# Mutating a nanobody against a plasmid stabilization protein

The target is a plasmid stabilization protein from Actinomycetota, possibly just one domain of it: MIIRFHPDVYKQLQQLPRSVFPAVLNQIIGLAQDSRPHGCKKLVGGGGNDWRVRVGEYRIVYEIDDEGQSVTVMRVAHRRDVYR

The starting binder is a 125-residue nanobody: EVQLVESGGGLVQPGGSLRLSCAASGFNFLFSTIAWFRQAPGKEREGVSGIIPVSGRTYYADSVKGRFTISSDNAKNTVYLQMNSLRPEDTAVYYCARAPFLTLSPLDEELYDYWGKGTLVTVSS

Co-folded model of the target and the binder:
Amino acid sequence: MIIRFHPDVYKQLQQLPRSVFPAVLNQIIGLAQDSRPHGCKKLVGGGGNDWRVRVGEYRIVYEIDDEGQSVTVMRVAHRRDVYR
Amino acid sequence: EVQLVESGGGLVQPGGSLRLSCAASGFNFLFSTIAWFRQAPGKEREGVSGIIPVSGRTYYADSVKGRFTISSDNAKNTVYLQMNSLRPEDTAVYYCARAPFLTLSPLDEELYDYWGKGTLVTVSS
Repeated sequence: MIIRFHPDVYKQLQQLPRSVFPAVLNQIIGLAQDSRPHGCKKLVGGGGNDWRVRVGEYRIVYEIDDEGQSVTVMRVAHRRDVYR
Repeated sequence: EVQLVESGGGLVQPGGSLRLSCAASGFNFLFSTIAWFRQAPGKEREGVSGIIPVSGRTYYADSVKGRFTISSDNAKNTVYLQMNSLRPEDTAVYYCARAPFLTLSPLDEELYDYWGKGTLVTVSS
């Protein structure tokens, strides 16, 4: 399974605190092995196949394309900002 | 525009070493997968080594493990392949390739959408 990035996410990742970046990156890469890891949550109301995982105070929102064998990271943000 | 420019190929004796470079431009280098492939005369192209620059994760074909080392200089958008203990069977044209996504299976050539022109490595007495 491959990992794609929505263009907005590059900046979001580069703006993460240095102490947080490795853990977030490792979680994202882990989605290539298991796109529905323990503790993931499917997001409702969007009409798509959107999911969320947590890394400390941060949230990674991603879309799964099972047929295309890909995950697209849609947003990486602090929990208070992720659903605005 | 995407560019991948390989360099460092040449003629070397068995047991020798060469370092290949792949200078990249025109795309998001950090969040891509970059790999080396090679094709010997009369053979199918095969994956050699791959790297994910943002994470530093590396991958090697079994035939080159322990002899070849892939690395990146992210400030220069450049990938290197250090080839040690070279053998005549390593003789091939070596290609740098880019996928605009991350993969944990970087030796699958079907994933790559841009290929450099290649650099010839000849290992001969």

The site on the target combines a strand (Ile2, Ile3, Arg4, Phe5) with helical residues (Tyr10, Leu13, Phe21, Leu25, Ile29, Ala32, Gln33). The nanobody meets it with Asn28 and Phe31 in CDR1, Val54 and Arg57 in CDR2, and Phe101, Leu102 and Leu104 in CDR3. Numbering is sequential along each chain and follows no antibody scheme.

All structures and binding effects here are computed predictions, not measurements. Each design mutates the best nanobody so far, called the reference, and is compared with it.

1. What happens when CDR3 takes F101L, T103S and L104T together? Binding is predicted to diminish sharply. Leu101 still lies against the target's Ile2 and Arg4, and Ser103 only grazes Met1 and Ile2. Thr104 gives up leucine's contacts with the target's Ile29, Ala32 and Gln33, and hydrogen-bonds to the Met1 backbone instead. Losing that nonpolar packing may be costly, though no mutation is isolated here. The starting nanobody remains the reference.

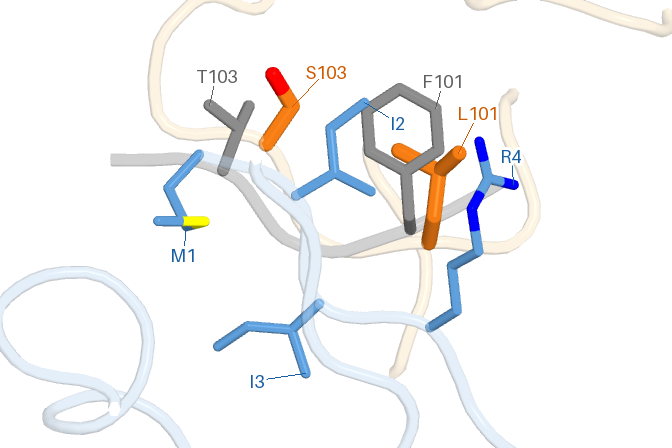
F101L and T103S beside the target's Met1, Ile2, Ile3 and Arg4, with old side chains in gray, new ones in orange and target residues in blue. In every panel, a dashed line is a polar contact in that particular model; a bond that most other predictions lack is treated as absent in the text.

2. What does E110S, also in CDR3, do? It is predicted to boost binding. Neither glutamate nor serine makes lasting contact with the target, so the contacts don't explain the gain. Removing a negative charge might alter the loop's shape or its electrostatics. This design becomes the reference, and Ser110 is carried forward.

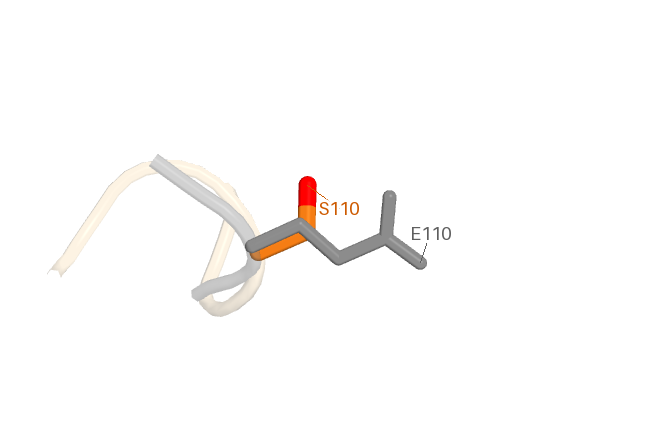
Close-up of E110S, with no target residue near enough to be drawn.

3. How does the nanobody respond to L102G in CDR3? The modelled interface deteriorates drastically, and the binder's placement becomes uncertain. Leu102 forms a backbone-to-backbone hydrogen bond with the target's Ile3 and rests against Ile3 and Phe5. Glycine could make the same bond, but it offers no side chain and makes the loop more flexible. This position probably needs nonpolar bulk to hold it against the strand.

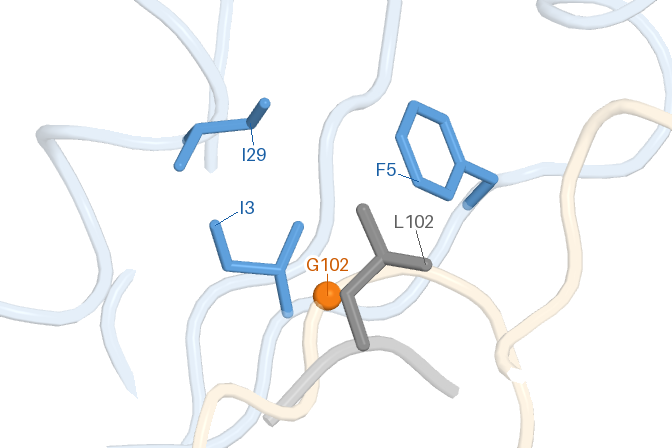
L102G with the target's Ile3, Phe5 and Ile29.

4. What about a mutation in each loop, F31M, S55T and F101Y? Predicted binding falls steeply. Met31 keeps the target's Phe5 and Tyr10 but loses Leu13. Thr55 presses against Leu25 and Ile29, which serine only brushes, and Tyr101 keeps Ile2 and Arg4. Meanwhile, the binder's Leu102 trades its packing with Ile3 for Ile29. Losing the ring at 31 and crowding position 55 are both plausible causes.

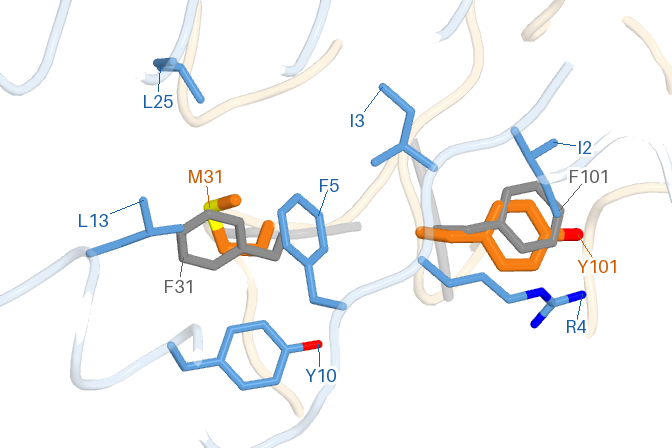
F31M and F101Y among the target's Ile2, Arg4, Phe5, Tyr10 and Leu13.

5. How do N28G, F101Y and L104F fare as a set? They are predicted to diminish binding. Gly28 loses asparagine's contact with the target's Tyr10, while Tyr101 keeps the same partners as phenylalanine. In the reference, Leu104 touches the target's Ala32 and Gln33; Phe104 reaches Ile3, Ile29 and Ala32. The ring finds new neighbours, but whether it helps or hurts is hidden by the accompanying mutations.

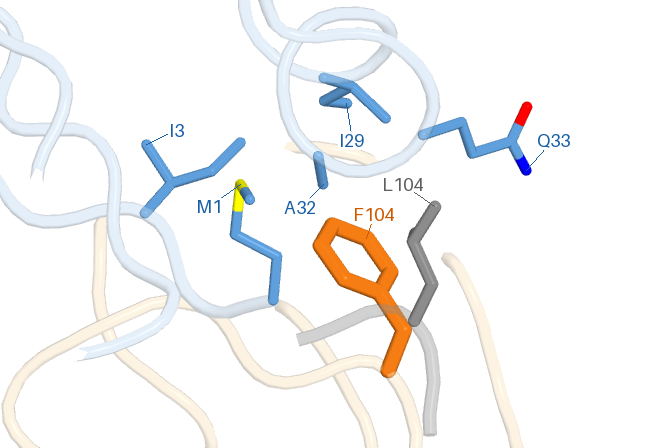
L104F near the target's Ile3, Ile29, Ala32 and Gln33.

6. What does S55L do on its own in CDR2? The modelled interface deteriorates. Leucine turns serine's faint touch on the target's Leu25 and Ile29 into full contact, and the binder's Phe31 now reaches Phe21. A leucine beside nonpolar residues looks like a natural match, but the extra bulk may nudge the nanobody out of its preferred position. Added contact need not mean a better fit.

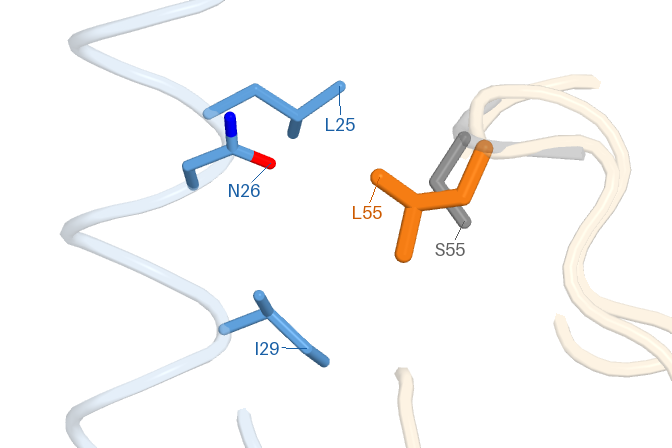
S55L beside the target's Leu25, Asn26 and Ile29.

7. What comes of three ring-bearing replacements, N28H, F101Y and L104Y? Predicted binding weakens. His28 stays with the target's Tyr10, Tyr101 stays with Ile2 and Arg4, and Tyr104 adds Ile29 to leucine's Ala32 and Gln33. No partner is lost, so the contacts leave the decline unexplained. Both designs with an aromatic residue at 104 fall short, although both also change positions 28 and 101.

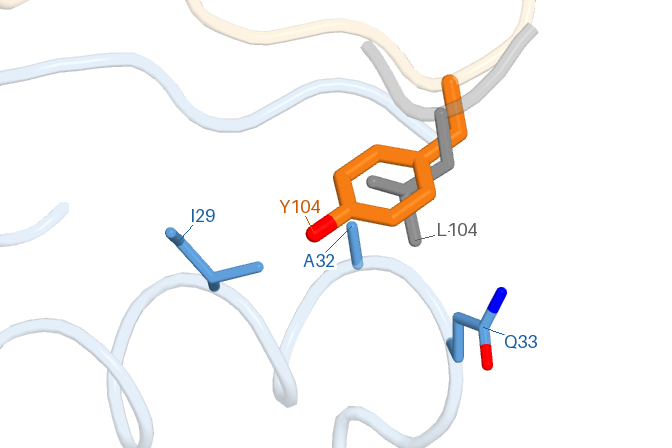
L104Y with the target's Ile29, Ala32 and Gln33.

8. Where do S55T, R57Q and F101Y lead? The modelled interface deteriorates severely. Thr55 again leans on the target's Leu25 and Ile29, while Gln57 loses arginine's contact with Ile29. Tyr101 keeps its partners, but the binder's Leu102 stops packing against Ile3. Arginine's long hydrocarbon stem can cover a nonpolar side chain, so shortening it may contribute, as may the added bulk at 55.

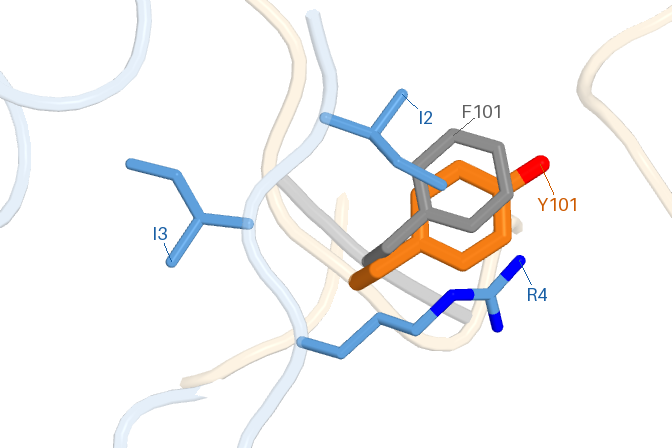
F101Y against the target's Ile2, Ile3 and Arg4.

9. And the combination of I52L, F101Y and D108G? Predicted binding is essentially unchanged, so the reference stays. Positions 52 and 108 have no regular contact with the target before or after, and Tyr101 still meets Ile2 and Arg4. The binder's Leu104 picks up Ile29 as Leu102 loses its packing with Ile3. Unless the mutations offset one another, tyrosine is tolerated at 101, which points to its companions in the earlier declines.

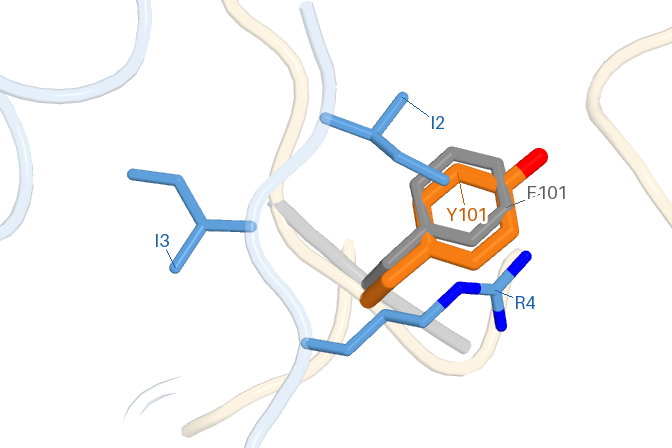
F101Y with the target's strand residues Ile2, Ile3 and Arg4.

10. What is the effect of N28D in CDR1? It is predicted to diminish binding. Aspartate has nearly the shape of asparagine and still touches the target's Tyr10, so the likely difference is chemical. It replaces a neutral amide with a negative charge, which may be costly to shield from water beside an aromatic ring.

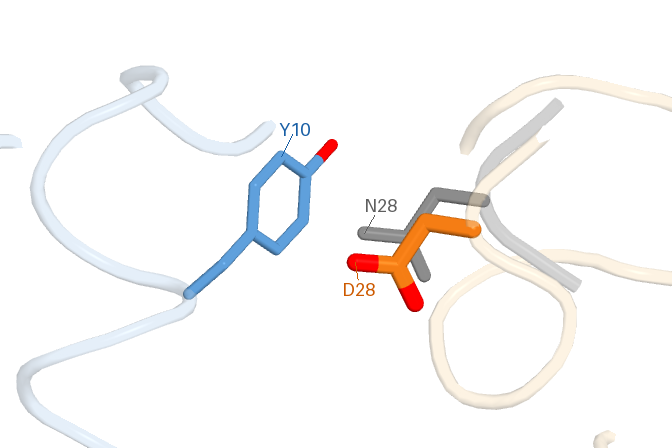
N28D next to the target's Tyr10.

11. How does F31L compare with the reference? The modelled interface deteriorates. Leu31 touches the same target residues as phenylalanine: Phe5, Tyr10 and Leu13. The contacts don't distinguish the two, but a broad, flat ring probably fits this partly aromatic patch more closely than a smaller, branched side chain.

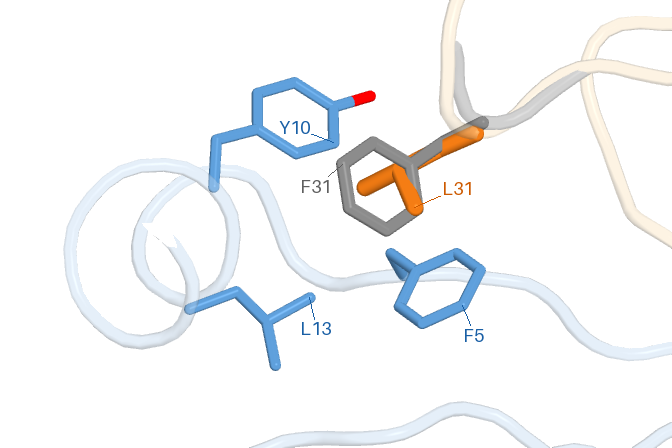
F31L among the target's Phe5, Tyr10 and Leu13.

12. What follows from F31I, R57K and T103I? A large drop in binding is predicted. Ile31 keeps the target's Phe5, Tyr10 and Leu13, but Lys57 leaves Ile29 and merely skims Gln33. Ile103 loses threonine's light contact with Ile2. A new hydrogen bond from the backbone of the binder's Pro100 to Tyr10 does not make up the difference. The result agrees with a preference for a ring at 31, without isolating it.

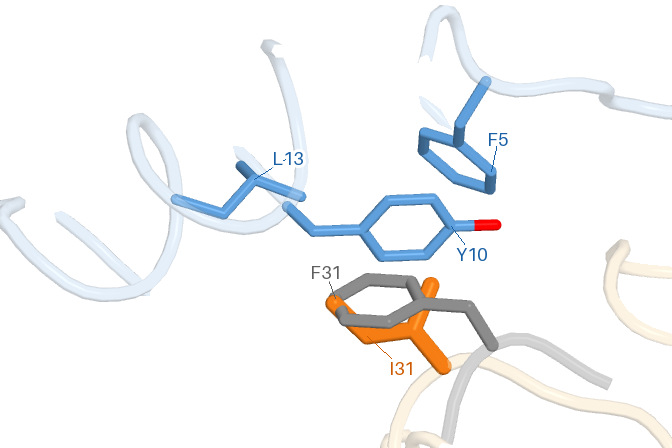
F31I facing the target's Phe5, Tyr10 and Leu13.

13. What changes with T103N alone? Predicted binding diminishes. Threonine grazes the target's Ile2, whereas asparagine grazes Met1. The binder's Leu104 gains a backbone-to-backbone hydrogen bond with Met1, and its Leu111 comes to rest against Ile2. These gains don't account for a loss, but the Met1 bond also appears in design 1 and may mark a less favorable arrangement of CDR3.

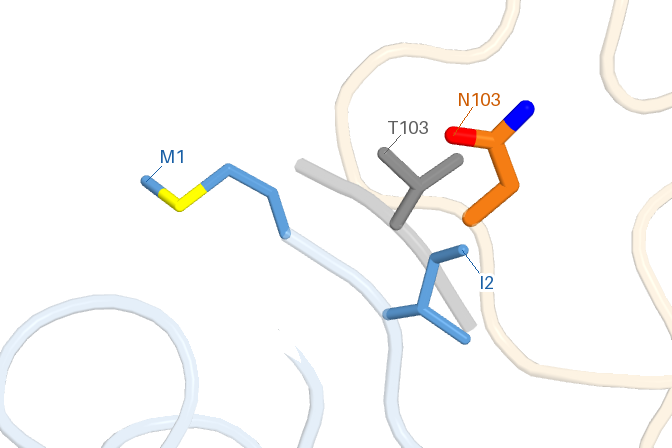
T103N near the target's Met1 and Ile2.

14. What does F31Y bring to CDR1? The modelled interface improves. Tyrosine keeps the ring and the same target partners, Phe5, Tyr10 and Leu13. No new hydrogen bond appears, so the benefit of the hydroxyl is unclear; it may fill out the patch or give the ring an edge better suited to water. Tyr31 joins Ser110 in the new reference.

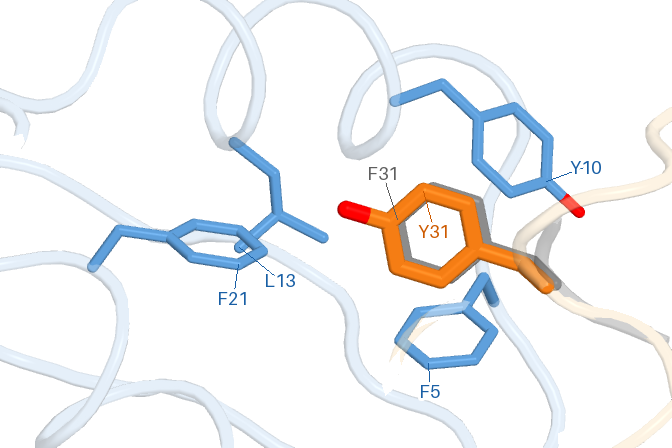
F31Y with the target's Phe5, Tyr10, Leu13 and Phe21.

15. How does the design with Y31W, F101N and L104P do? Predicted binding diminishes dramatically, and the nanobody no longer has a reliable position on the target. In the reference, Tyr31 covers the target's Phe5, Tyr10 and Leu13, Phe101 covers Ile2 and Arg4, and Leu104 covers Ala32 and Gln33. Tryptophan may be too large, asparagine too small and polar, or proline too restrictive for the loop; this design cannot say which.

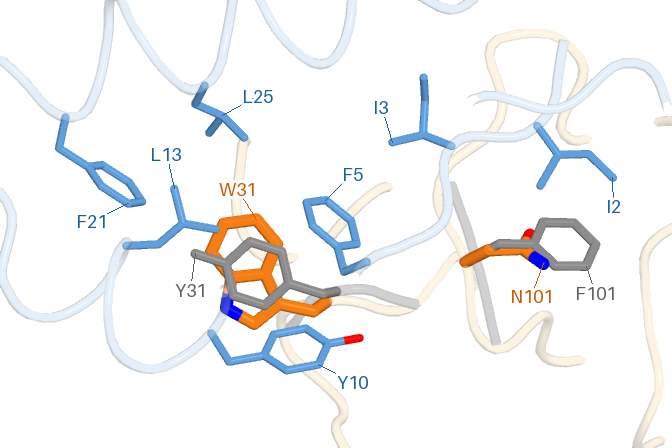
Y31W and F101N with target residues including Ile2, Phe5, Tyr10 and Leu13.

16. What do V54F, R57K and F101M do together? The modelled interface deteriorates badly, again leaving the binding arrangement in doubt. In the reference, Val54 nestles against the target's Phe21 and Leu25, where a phenylalanine may not have room. Lysine also replaces the arginine that touches Ile29, and methionine removes the ring over Ile2 and Arg4. Any of these could contribute.

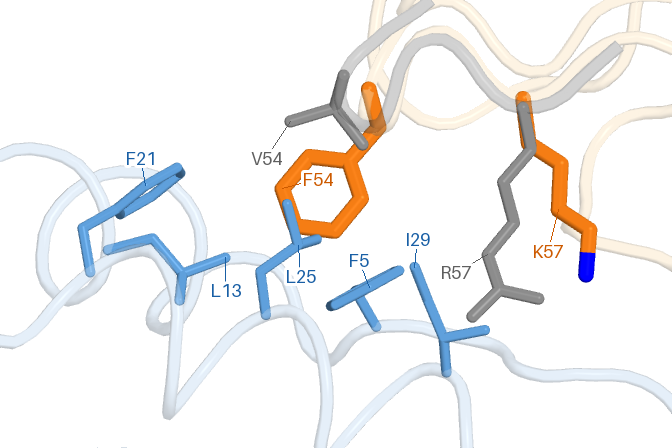
V54F and R57K near the target's Phe21, Leu25 and Ile29.

17. What about L102I by itself? Predicted binding holds about level, and the reference is kept. Ile102 preserves the backbone hydrogen bond with the target's Ile3 and the contact with Phe5. It stops packing against Ile3, while the binder's Leu104 gains Ile29. Set beside the glycine result, this suggests that the position needs a nonpolar side chain but accepts either branching pattern.

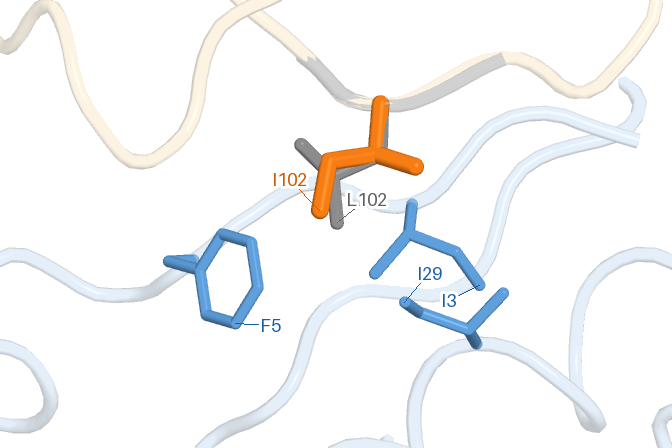
L102I beside the target's Ile3, Phe5 and Ile29.

18. What happens when S55A, L102I and S105R are combined? They are predicted to boost binding. Ala55, like serine, only brushes the target's Leu25 and Ile29. Ile102 keeps the Ile3 hydrogen bond and the Phe5 contact, and position 105 still has no persistent target partner. Since L102I alone changes little, the gain presumably involves S55A, S105R or the combination. Alanine is small and nonpolar, and arginine adds positive charge, but the contacts don't settle the cause. All three mutations are kept.

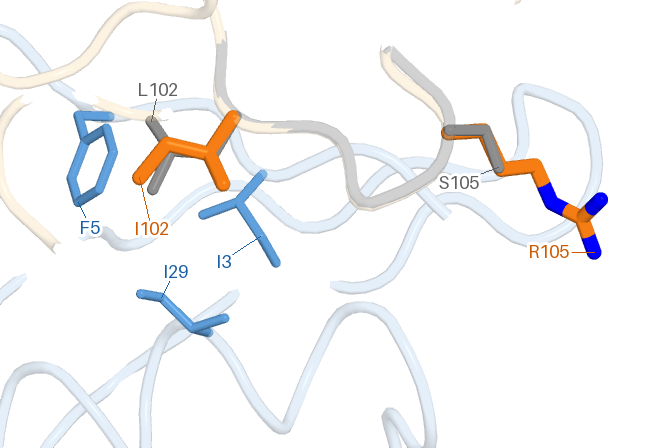
L102I and S105R, shown with the target's Ile3, Phe5 and Ile29.

Design 18 is the best overall. It carries F31Y, S55A, L102I, S105R and E110S, has a confidently modelled interface, and is predicted to bind far better than the starting nanobody.

Its sequence is: EVQLVESGGGLVQPGGSLRLSCAASGFNFLYSTIAWFRQAPGKEREGVSGIIPVAGRTYYADSVKGRFTISSDNAKNTVYLQMNSLRPEDTAVYYCARAPFITLRPLDESLYDYWGKGTLVTVSS

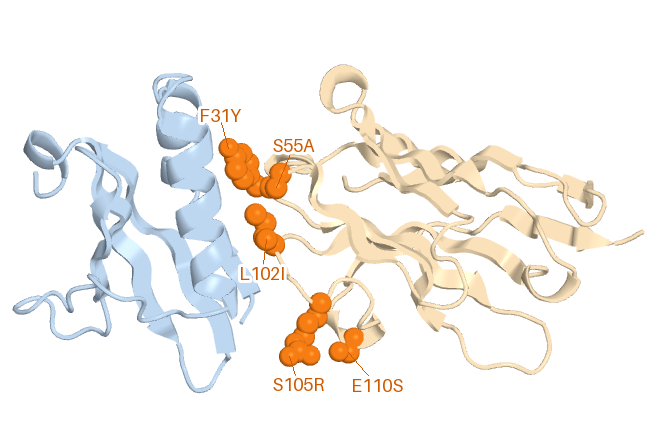
The whole final complex, with the target in pale blue, the binder in pale orange and side chains that differ from the start as orange spheres.

So what does this target want from a binder? The predictions favor an aromatic ring at binder position 31, against the target's Phe5, Tyr10 and Leu13, with tyrosine ahead of phenylalanine and phenylalanine ahead of leucine. They also favor leucine or isoleucine at 102, touching the target's Phe5 while the backbone pairs with Ile3.

Around these, the best model keeps a neutral Asn28 by the target's Tyr10, Val54 by Phe21 and Leu25, Phe101 over Ile2 and Arg4, and Leu104 by Ala32 and Gln33. Tyrosine seems acceptable at 101. The evidence for Val54, Phe101 and Leu104 comes only from combined mutations, as does that for Arg57, which is retained but is not among the final contacts. Position 55 does best when small, and away from the contacts, serine is favored over glutamate at 110.

The predictions argue against glycine at 102, leucine at 55, aspartate at 28 and asparagine at 103. They also caution against adding bulk just to gain contacts: the improvements here come with the mutated residues keeping much the same target partners, or having none.